Changing a nanobody against a NifX family protein

The target was a bacterial Fe-Mo cluster-binding NifX family protein, possibly a single domain of it.

Target sequence: MNLRVACATDDGQDLINRHFGDAEAYLIYDVDDENFEQIKEISNSTEDDHDDETEEHADPEKARSIKELLKEEGVQVLLSRQFGPNIKRVRKHFVPVVAKKFRLVDAVRMLKDNLDLVRHQWEKEEERKHIVLDGKNYHRS

Starting nanobody, numbered sequentially rather than by an antibody scheme: QVQLVESGGGLVQVGGSLRLSCVVSGSVDNVYSNGWYRQAPGKRREMVADIKKDGTTKYAGSVKGRFTISRDNAKKTSYLQMNNVKPEDTGVYYCRLKTRYLYWGQGTQVTVSS

The predicted pose of the binder on its target:
């Protein structure tokens, strides 16, 4: 089973060192046991496009939450160095994975190496817990 | 499939001028902006110039008055005119197409020599 993973990034190269929701963009990967492949990059486009006066006529895309955008793209897994205080609500819709890596590619590779653990949490649905990956025998969560 | 191809990079003397071009191929709907970004060695990629759908432009403070972004929608091409270049303008220049998705070119090197 392939998993679709969204990685929080400002520059398309590193994971942000802020909460997942604060990223400028989300890089989407398809990950299976053999490979991972970057599919697209979704802008967190709503923040700066409408810093002007007319908010009620705002672009509908600006009004959409990042949760809705990522669900629409079929994302199942969120990958970041940290998540905000609402991680409990997040895991109702996604598997949150904390990776202790700076580089996106390194984090996605580590996720791929632990894909069965991630699949297991995805299948739990409302009983999901987040996962922490740090490269040690620490992935018990 | 959407592809962005930059051209026009190279070596330029301090105080000189250079024009970068970015051609978009493939079918793209709902373009919000065309942008130019740059990355110097060891630094993060930064915005240089952006031109929105309505023609509104934005520039980084370090290039304002020296660089001009423009767009030819018929040719699906954006341009960055770089005038009075400085050593700190050295880096890889990337075009970006902003829709619901972000698309990036592969980059073109600009090197400003003294």
């Amino acid at each position: 089973m392939n998993l679709r993973v969204a990685c929080a990034t400002d520059d398309g190269q590193d994971l942000i060192n802020r909460h997942f929701g604060d990223a400028e963009a989300y890089l989407i990967y398809d990950v299976d046991d053999e490979n991972f492949e970057q599919i697209k990059e979704i802008s967190n486009s709503t923040e700066d496009d409408h810093d002007d006066e007319t908010e009620e006529h705002a672009d509908p895309e600006k009004a959409r939450s990042i949760k809705e955008l990522l669900k629409e793209e079929g994302v199942q897994v969120l990958l970041s160095r940290q998540f905000g205080p609402n991680i409990k609500r997040v895991r109702k819709h996604f598997v949150p994975v904390v990776a202790k890596k700076f580089r996106l590619v390194d984090a996605v590779r580590m996720l791929k190496d632990n894909l069965d653990l991630v699949r297991h949490q995805w299948e739990k649905e409302e009983e999901r817990k987040h996962i922490v990956l740090d490269g040690k025998n620490y992935h018990r969560s | 499939q959407v592809q962005l191809v930059e051209s026009g990079g190279g070596l330029v003397q301090v105080g000189g001028s250079l024009r970068l071009s970015c051609v978009v191929s493939g079918s793209v709907d709902n373009v919000y902006s065309n942008g130019w970004y740059r990355q110097a060695p060891g630094k993060r990629r930064e915005m240089v110039a952006d031109i929105k759908k309505d023609g509104t432009t934005k520039y980084a403070g370090s290039v304002k008055g020296r660089f001009t972004i423009s767009r030819d929608n018929a040719k699906k091409t954006s341009y960055l005119q770089m005038n009075n270049v400085k050593p700190e303008d050295t880096g890889v220049y990337y075009c970006r197409l902003k829709t619901r998705y972000l698309y990036w070119g592969q980059g073109t090197q600009v090197t400003v020599s003294s």

All structures and effects on binding described here were predicted by computation, not measured in a laboratory.

Trial 1 changed the binder's tyrosine 101 to phenylalanine in the CDR3 loop. The tyrosine had rested against target Lys40 and Ile42 and hydrogen-bonded to target Glu73. The variant ranked lower and was dropped. It could not be placed reliably on the target, so the value of the lost hydroxyl could only be inferred.

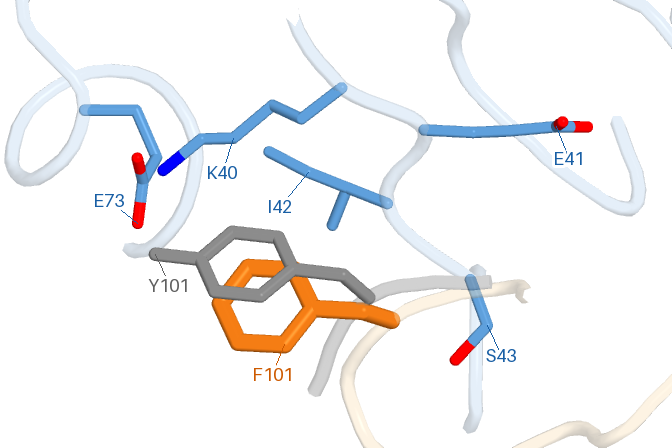
Tyrosine 101 to phenylalanine, with the old side chain gray, the new one orange, and target residues, including Lys40, Ile42 and Glu73, blue. Throughout, dashed lines are the polar contacts of just the one model drawn; the text counts only contacts that most of the models share.

Trial 2 changed threonine 99 to tyrosine, at a CDR3 position whose backbone had hydrogen-bonded to target Ser43. The calculation disfavored it, and the starting design remained the current lead. No dependable binding arrangement emerged, perhaps because the loop accommodated a large ring poorly.

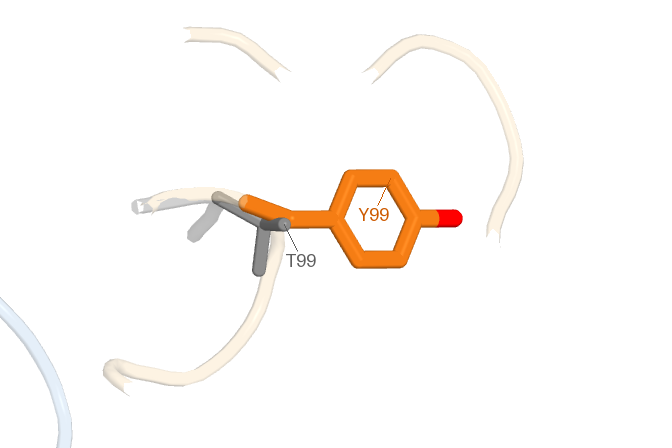
Threonine 99 to tyrosine, with the variant overlaid on the earlier design's pose.

Trial 3 changed lysine 58 to methionine in CDR2, where the lysine had made no lasting contact with the target. Predicted binding was essentially unchanged, and the lysine stayed. Methionine found no partner either, which probably explained the indifference.

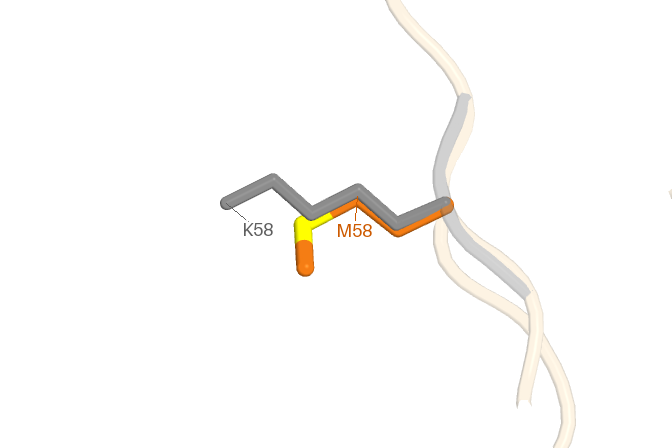
Lysine 58 to methionine, with the old binder overlaid on the new pose.

Trial 4 combined tyrosine 32 to isoleucine in CDR1 with tyrosine 101 to glutamate. Binder Tyr32 had hydrogen-bonded to target Glu61, while Tyr101 had touched target Lys40, Ile42 and Glu73. The pair was predicted to strengthen binding and became the current lead. Ile32 lay against target Asp48, Glu101 formed a salt bridge with target Lys40, and binder Arg45 gained contact with target Gln13. The new charge pair plausibly helped, but neither change was tested alone.

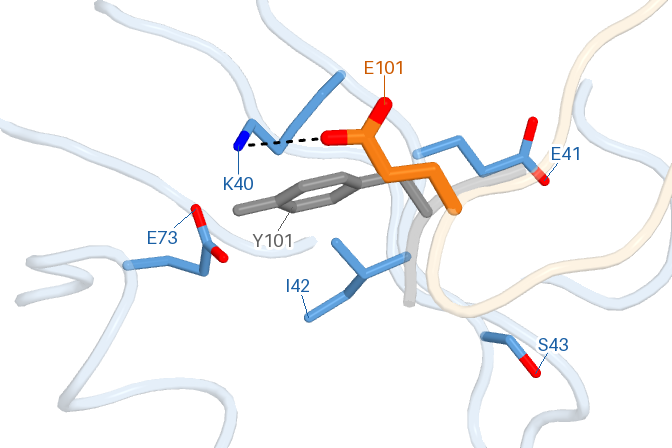
Tyrosine 101 to glutamate, near target Lys40, Ile42 and Glu73.

Trial 5 changed isoleucine 32 to arginine, replacing the side chain that lay against target Asp48. This design ranked higher and was carried forward. Arg32 kept that contact, added a salt bridge to the same aspartate and hydrogen-bonded to target Ser43. A long, positive side chain probably suited this acidic loop better than a hydrocarbon did.

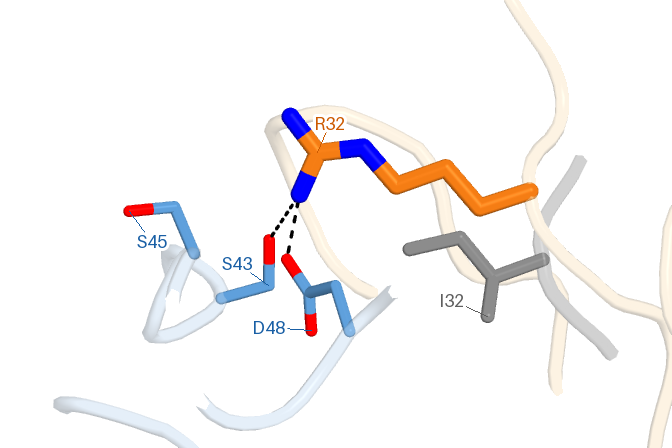
Isoleucine 32 to arginine, beside target Ser43, Ser45 and Asp48.

Trial 6 changed arginine 32 to glutamate and glutamate 101 to tyrosine. The arginine had engaged target Ser43 and Asp48, and the glutamate had paired with target Lys40. The combination was expected to reduce affinity sharply and was discarded. Glu32 only grazed target Ser45, while Tyr101 recovered its original contacts. Binder Arg44 gained a salt bridge to target Asp11, but binder Arg96, Leu102 and Trp104 lost contacts with target Glu24, Ala25 and Asp11, respectively. Giving up the charge pairs at both changed positions, and placing an acid near an acidic loop, may have contributed.

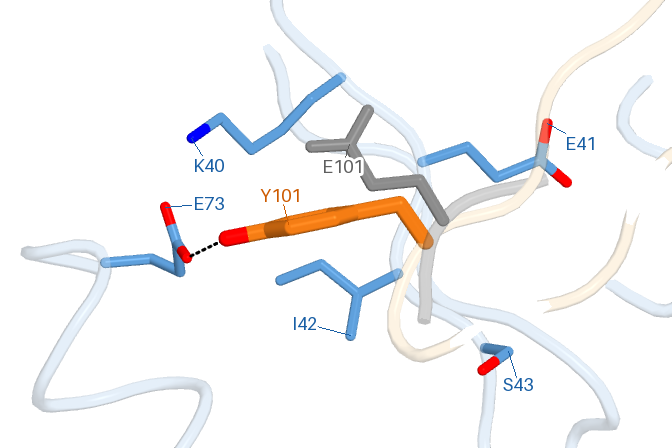
Glutamate 101 to tyrosine, near target Lys40, Ile42 and Glu73.

Trial 7 changed leucine 102 to valine in CDR3. The leucine had nestled against target Ala25, Glu41 and Ser43, with its backbone hydrogen-bonded to that of Glu41. The calculation favored valine, making this the current lead. Val102 kept the backbone bond and the contacts with target Glu41 and Ser43 but no longer reached Ala25, and binder Arg32 lost its hydrogen bond to target Ser43. These contacts did not explain the gain. Valine's preference for an extended backbone may have steadied the pairing with the target strand.

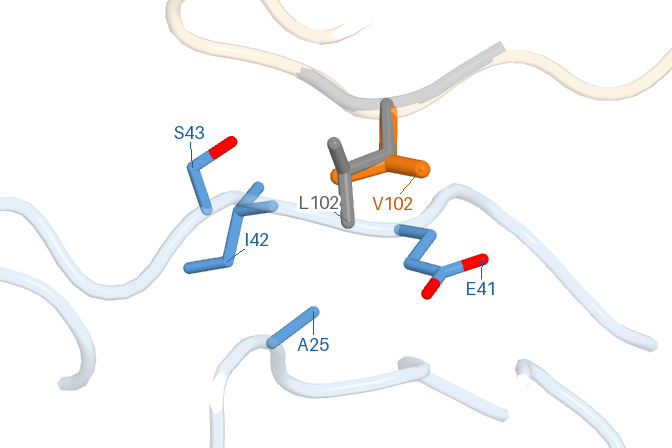
Leucine 102 to valine, alongside target Ala25, Glu41 and Ser43.

Trial 8 changed lysine 98 to glutamate. This CDR3 lysine had formed salt bridges with target Glu24 and Asp48 and touched target Ser43. The variant ranked about level with the current lead and was not adopted. Both Glu98 and binder Arg32 now hydrogen-bonded to target Ser43, while binder Thr99 lost its bond there and binder Arg96 lost its salt bridge to target Glu24. Either the new bonds compensated, or those charge pairs contributed little.

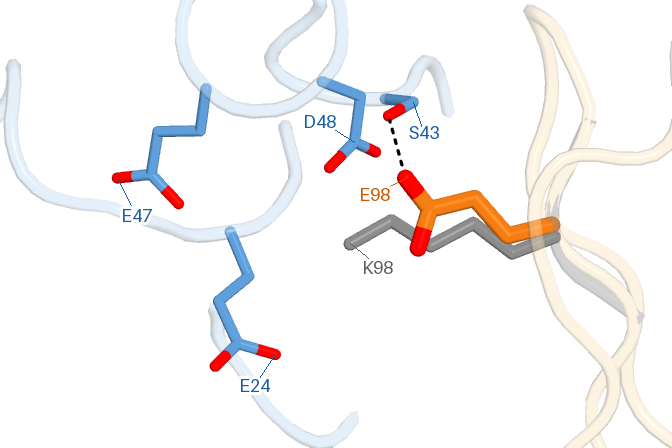
Lysine 98 to glutamate, among target Glu24, Ser43, Glu47 and Asp48.

Trial 9 paired threonine 99 to valine with valine 102 to leucine. The binder's backbone had bonded to target Ser43 at position 99 and to target Glu41 at position 102, where the valine touched both residues. Predicted binding weakened greatly, so neither change was kept. The backbone bonds survived, Leu102 reached target Ala25 again, and binder Arg32 and Arg44 gained contact with target Ser45 and Asp14, respectively. Undoing trial 7 probably accounted for part of the loss, but the contacts did not explain its size.

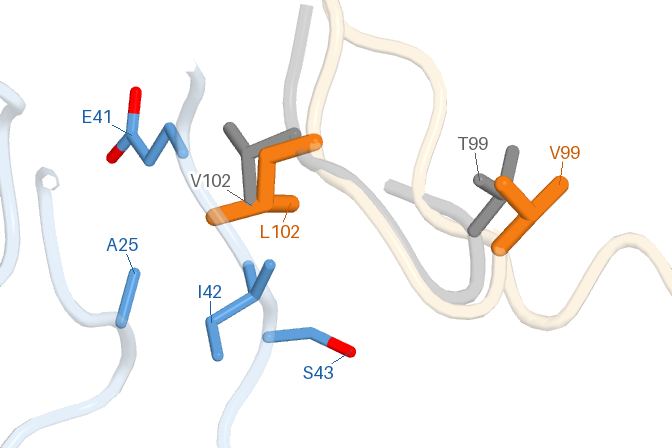
Valine 102 to leucine and threonine 99 to valine, with target Ala25, Glu41 and Ser43.

Trial 10 changed serine 33 to isoleucine in CDR1 and arginine 100 to tyrosine in CDR3. The serine had lacked a stable partner. The arginine had bonded through its backbone to target Ser43 and paired with target Glu72, while lying near the like-charged target Arg64. Expected affinity hardly moved, and the current lead stood. Ile33 met target Asp48, and binder Arg32 met target Ser45. Tyr100 kept the backbone pairing, lay against target Ile42, Leu69 and Glu73, and hydrogen-bonded to that glutamate. The new contacts may simply have balanced the lost salt bridge.

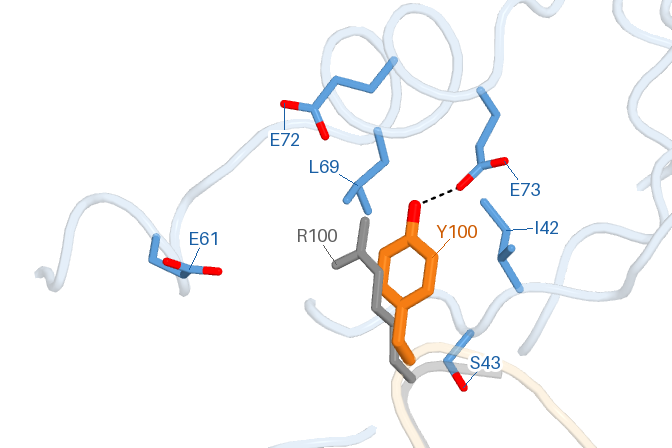
Arginine 100 to tyrosine, near target Ile42, Leu69, Glu72 and Glu73.

Trial 11 changed lysine 52 to arginine in CDR2, where the lysine had only brushed target Asp48 and His50. The calculation showed no clear preference, and lysine was retained. Arginine made similarly faint contact with target Asp51 and Asp52, suggesting that the position was too peripheral to exploit these acids.

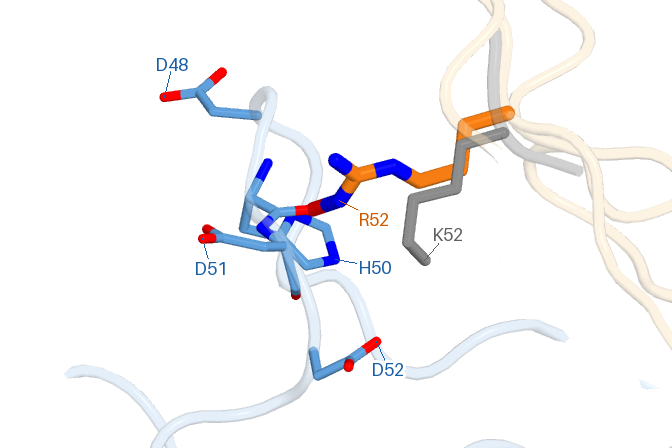
Lysine 52 to arginine, with target Asp48, His50, Asp51 and Asp52.

Trial 12 changed threonine 99 to histidine, at the site of a backbone hydrogen bond to target Ser43. The variant ranked lower and was set aside. His99 kept that bond, so the contacts offered no explanation. As with tyrosine, a ring may have supported the loop's shape less well than threonine.

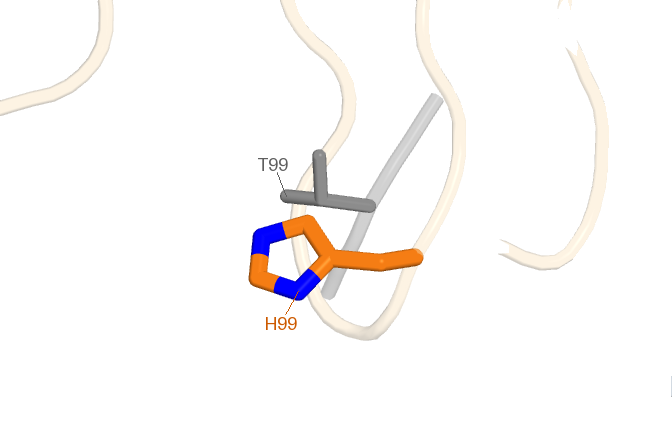
Threonine 99 to histidine, with no target residue near enough to be drawn.

Trial 13 made two CDR3 changes, arginine 96 to serine and glutamate 101 to aspartate. The old residues had formed salt bridges with target Glu24 and Lys40, respectively. The calculation strongly disfavored the pair, leaving the current lead in place. Ser96 had no stable partner and Asp101 only skimmed the target strand from Lys40 to Ser43, although binder Arg44 gained contact with target Asp14. Both replacements were probably too short to reach the former partners, but their shares of the loss could not be separated.

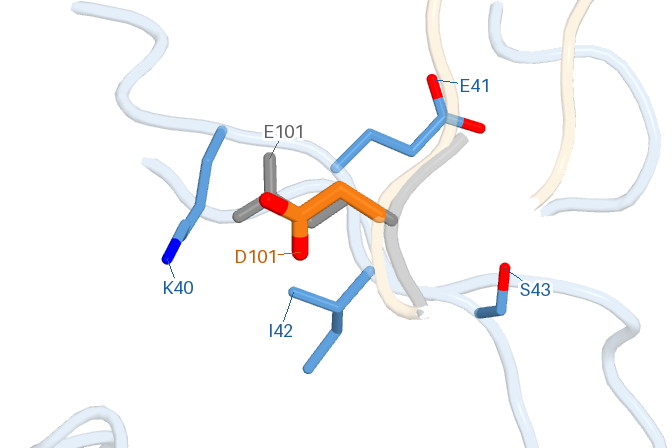
Glutamate 101 to aspartate, beside target Lys40 through Ser43.

Trial 14 combined arginine 32 to lysine with valine 102 to leucine. In the current lead, Arg32 had only light contact with target Ser43 and Ser45, while Val102 sat against target Glu41 and Ser43. The design ranked far lower and was rejected. Lys32 made the same light contacts, and Leu102 kept the backbone bond to target Glu41 but touched Ala25 in place of Ser43. Leucine likely carried some of the cost again, and the contacts did not reveal what lysine added to it.

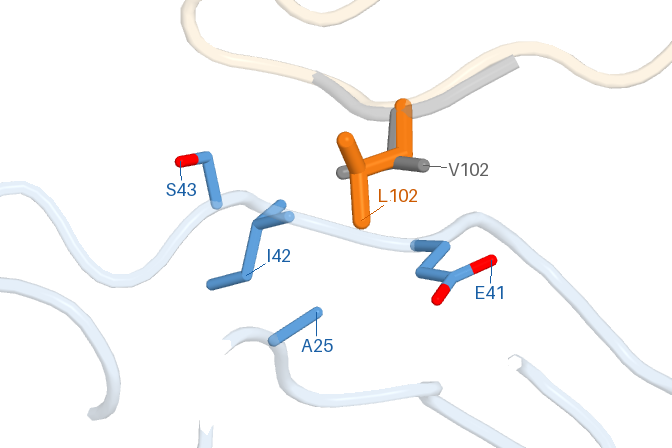
Valine 102 to leucine, alongside target Ala25, Glu41 and Ser43.

Trial 15 changed arginine 100 to tyrosine alone, replacing the residue that bonded to target Ser43 and Glu72 near target Arg64. Predicted binding stayed about the same, and arginine was kept. Tyr100 again preserved the backbone pairing, rested on target Ile42 and Leu69, and hydrogen-bonded to target Glu73. This looked like an even exchange, implying that binder Ile33 had mattered little in trial 10.

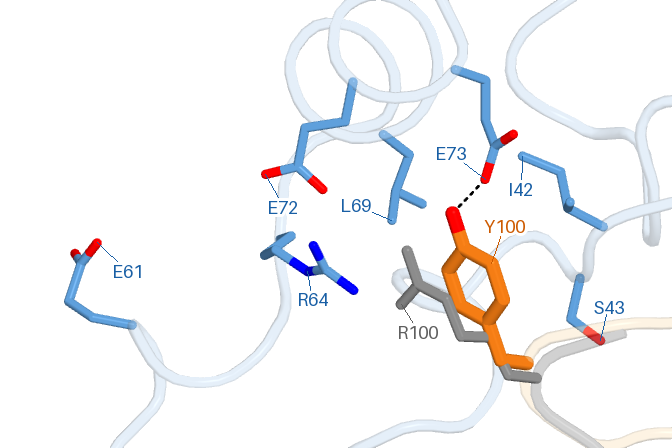
Arginine 100 to tyrosine, among target Ile42, Arg64, Leu69, Glu72 and Glu73.

Trial 16 changed serine 33 to proline and threonine 99 to valine. The serine had made no persistent contact, and the threonine's backbone had bonded to target Ser43. Together they were expected to reduce affinity and were not carried forward. The binder shifted, Pro33 found no partner, and Val99 scarcely reached target Ser43. Binder Lys98 touched target Glu24 but lost their salt bridge. Proline's rigidity or the missing threonine hydroxyl could have altered the loops.

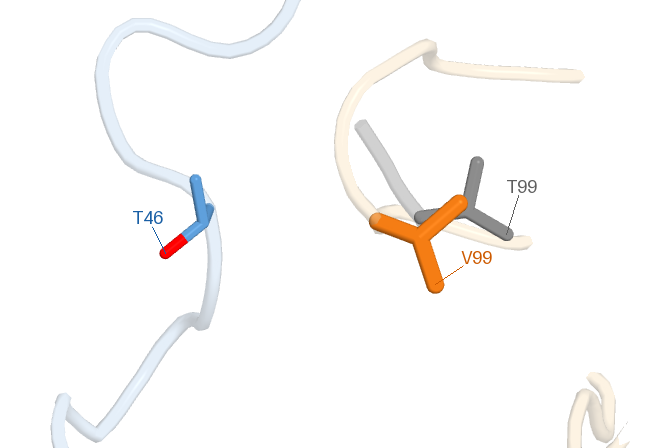
Threonine 99 to valine, near target Thr46.

Trial 17 changed arginine 100 to leucine, at the position that had engaged target Ser43 and Glu72. This was predicted to weaken binding, and the current lead held. Leu100 retained only the backbone pairing with target Ser43. Unlike tyrosine, it apparently offered the target helix nothing in return for the lost salt bridge.

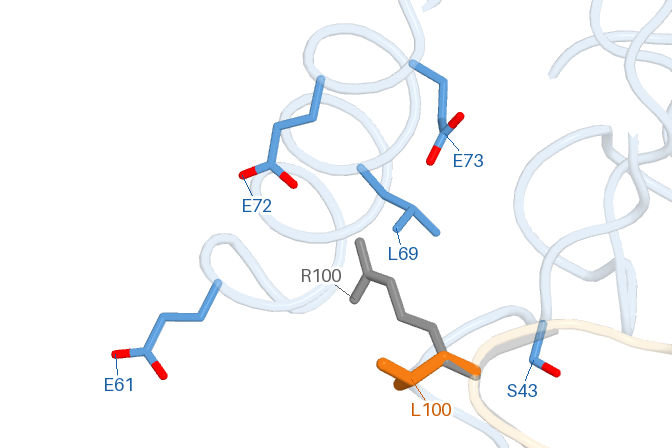
Arginine 100 to leucine, with target Ser43, Leu69, Glu72 and Glu73.

The best design overall came from trial 7 and ranked far higher than the start, with a confidently predicted interface. Its net changes were tyrosine 32 to arginine, tyrosine 101 to glutamate and leucine 102 to valine.

Final sequence: QVQLVESGGGLVQVGGSLRLSCVVSGSVDNVRSNGWYRQAPGKRREMVADIKKDGTTKYAGSVKGRFTISRDNAKKTSYLQMNNVKPEDTGVYYCRLKTREVYWGQGTQVTVSS

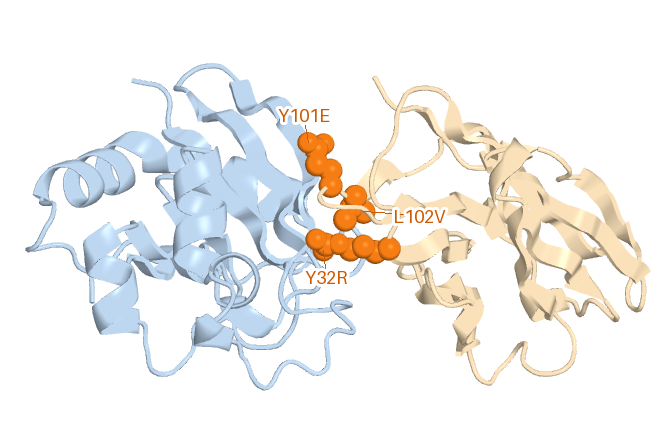
The whole final complex, with the target pale blue, the binder pale orange and the side chains that differ from the start as orange spheres.

The predictions favored a binder whose CDR3 ran along the target strand from Lys40 to Ser43, held by backbone hydrogen bonds from binder positions 99, 100 and 102. The binder's framework residues Gln39, Arg44, Arg45 and Trp104, never varied, added contacts with the target loop from Asp11 to Asp14.

Within CDR3, the calculation preferred threonine at 99, valine at 102, and either arginine or tyrosine at 100, each able to reach a glutamate on the target helix with a polar tip. The best design also paired binder Glu101 with target Lys40 and binder Arg96 with target Glu24, though neither contribution was isolated. In CDR1, arginine was favored over isoleucine at 32, although its salt bridge to target Asp48 did not persist in the final model. Binder positions 52, 58 and 98 tolerated the replacements tried.

The predictions argued against rings at binder position 99, leucine at 100 or 102, and phenylalanine at 101. Evidence against glutamate or lysine at 32, proline at 33, valine at 99, and shorter side chains at 96 and 101 came only from combined changes.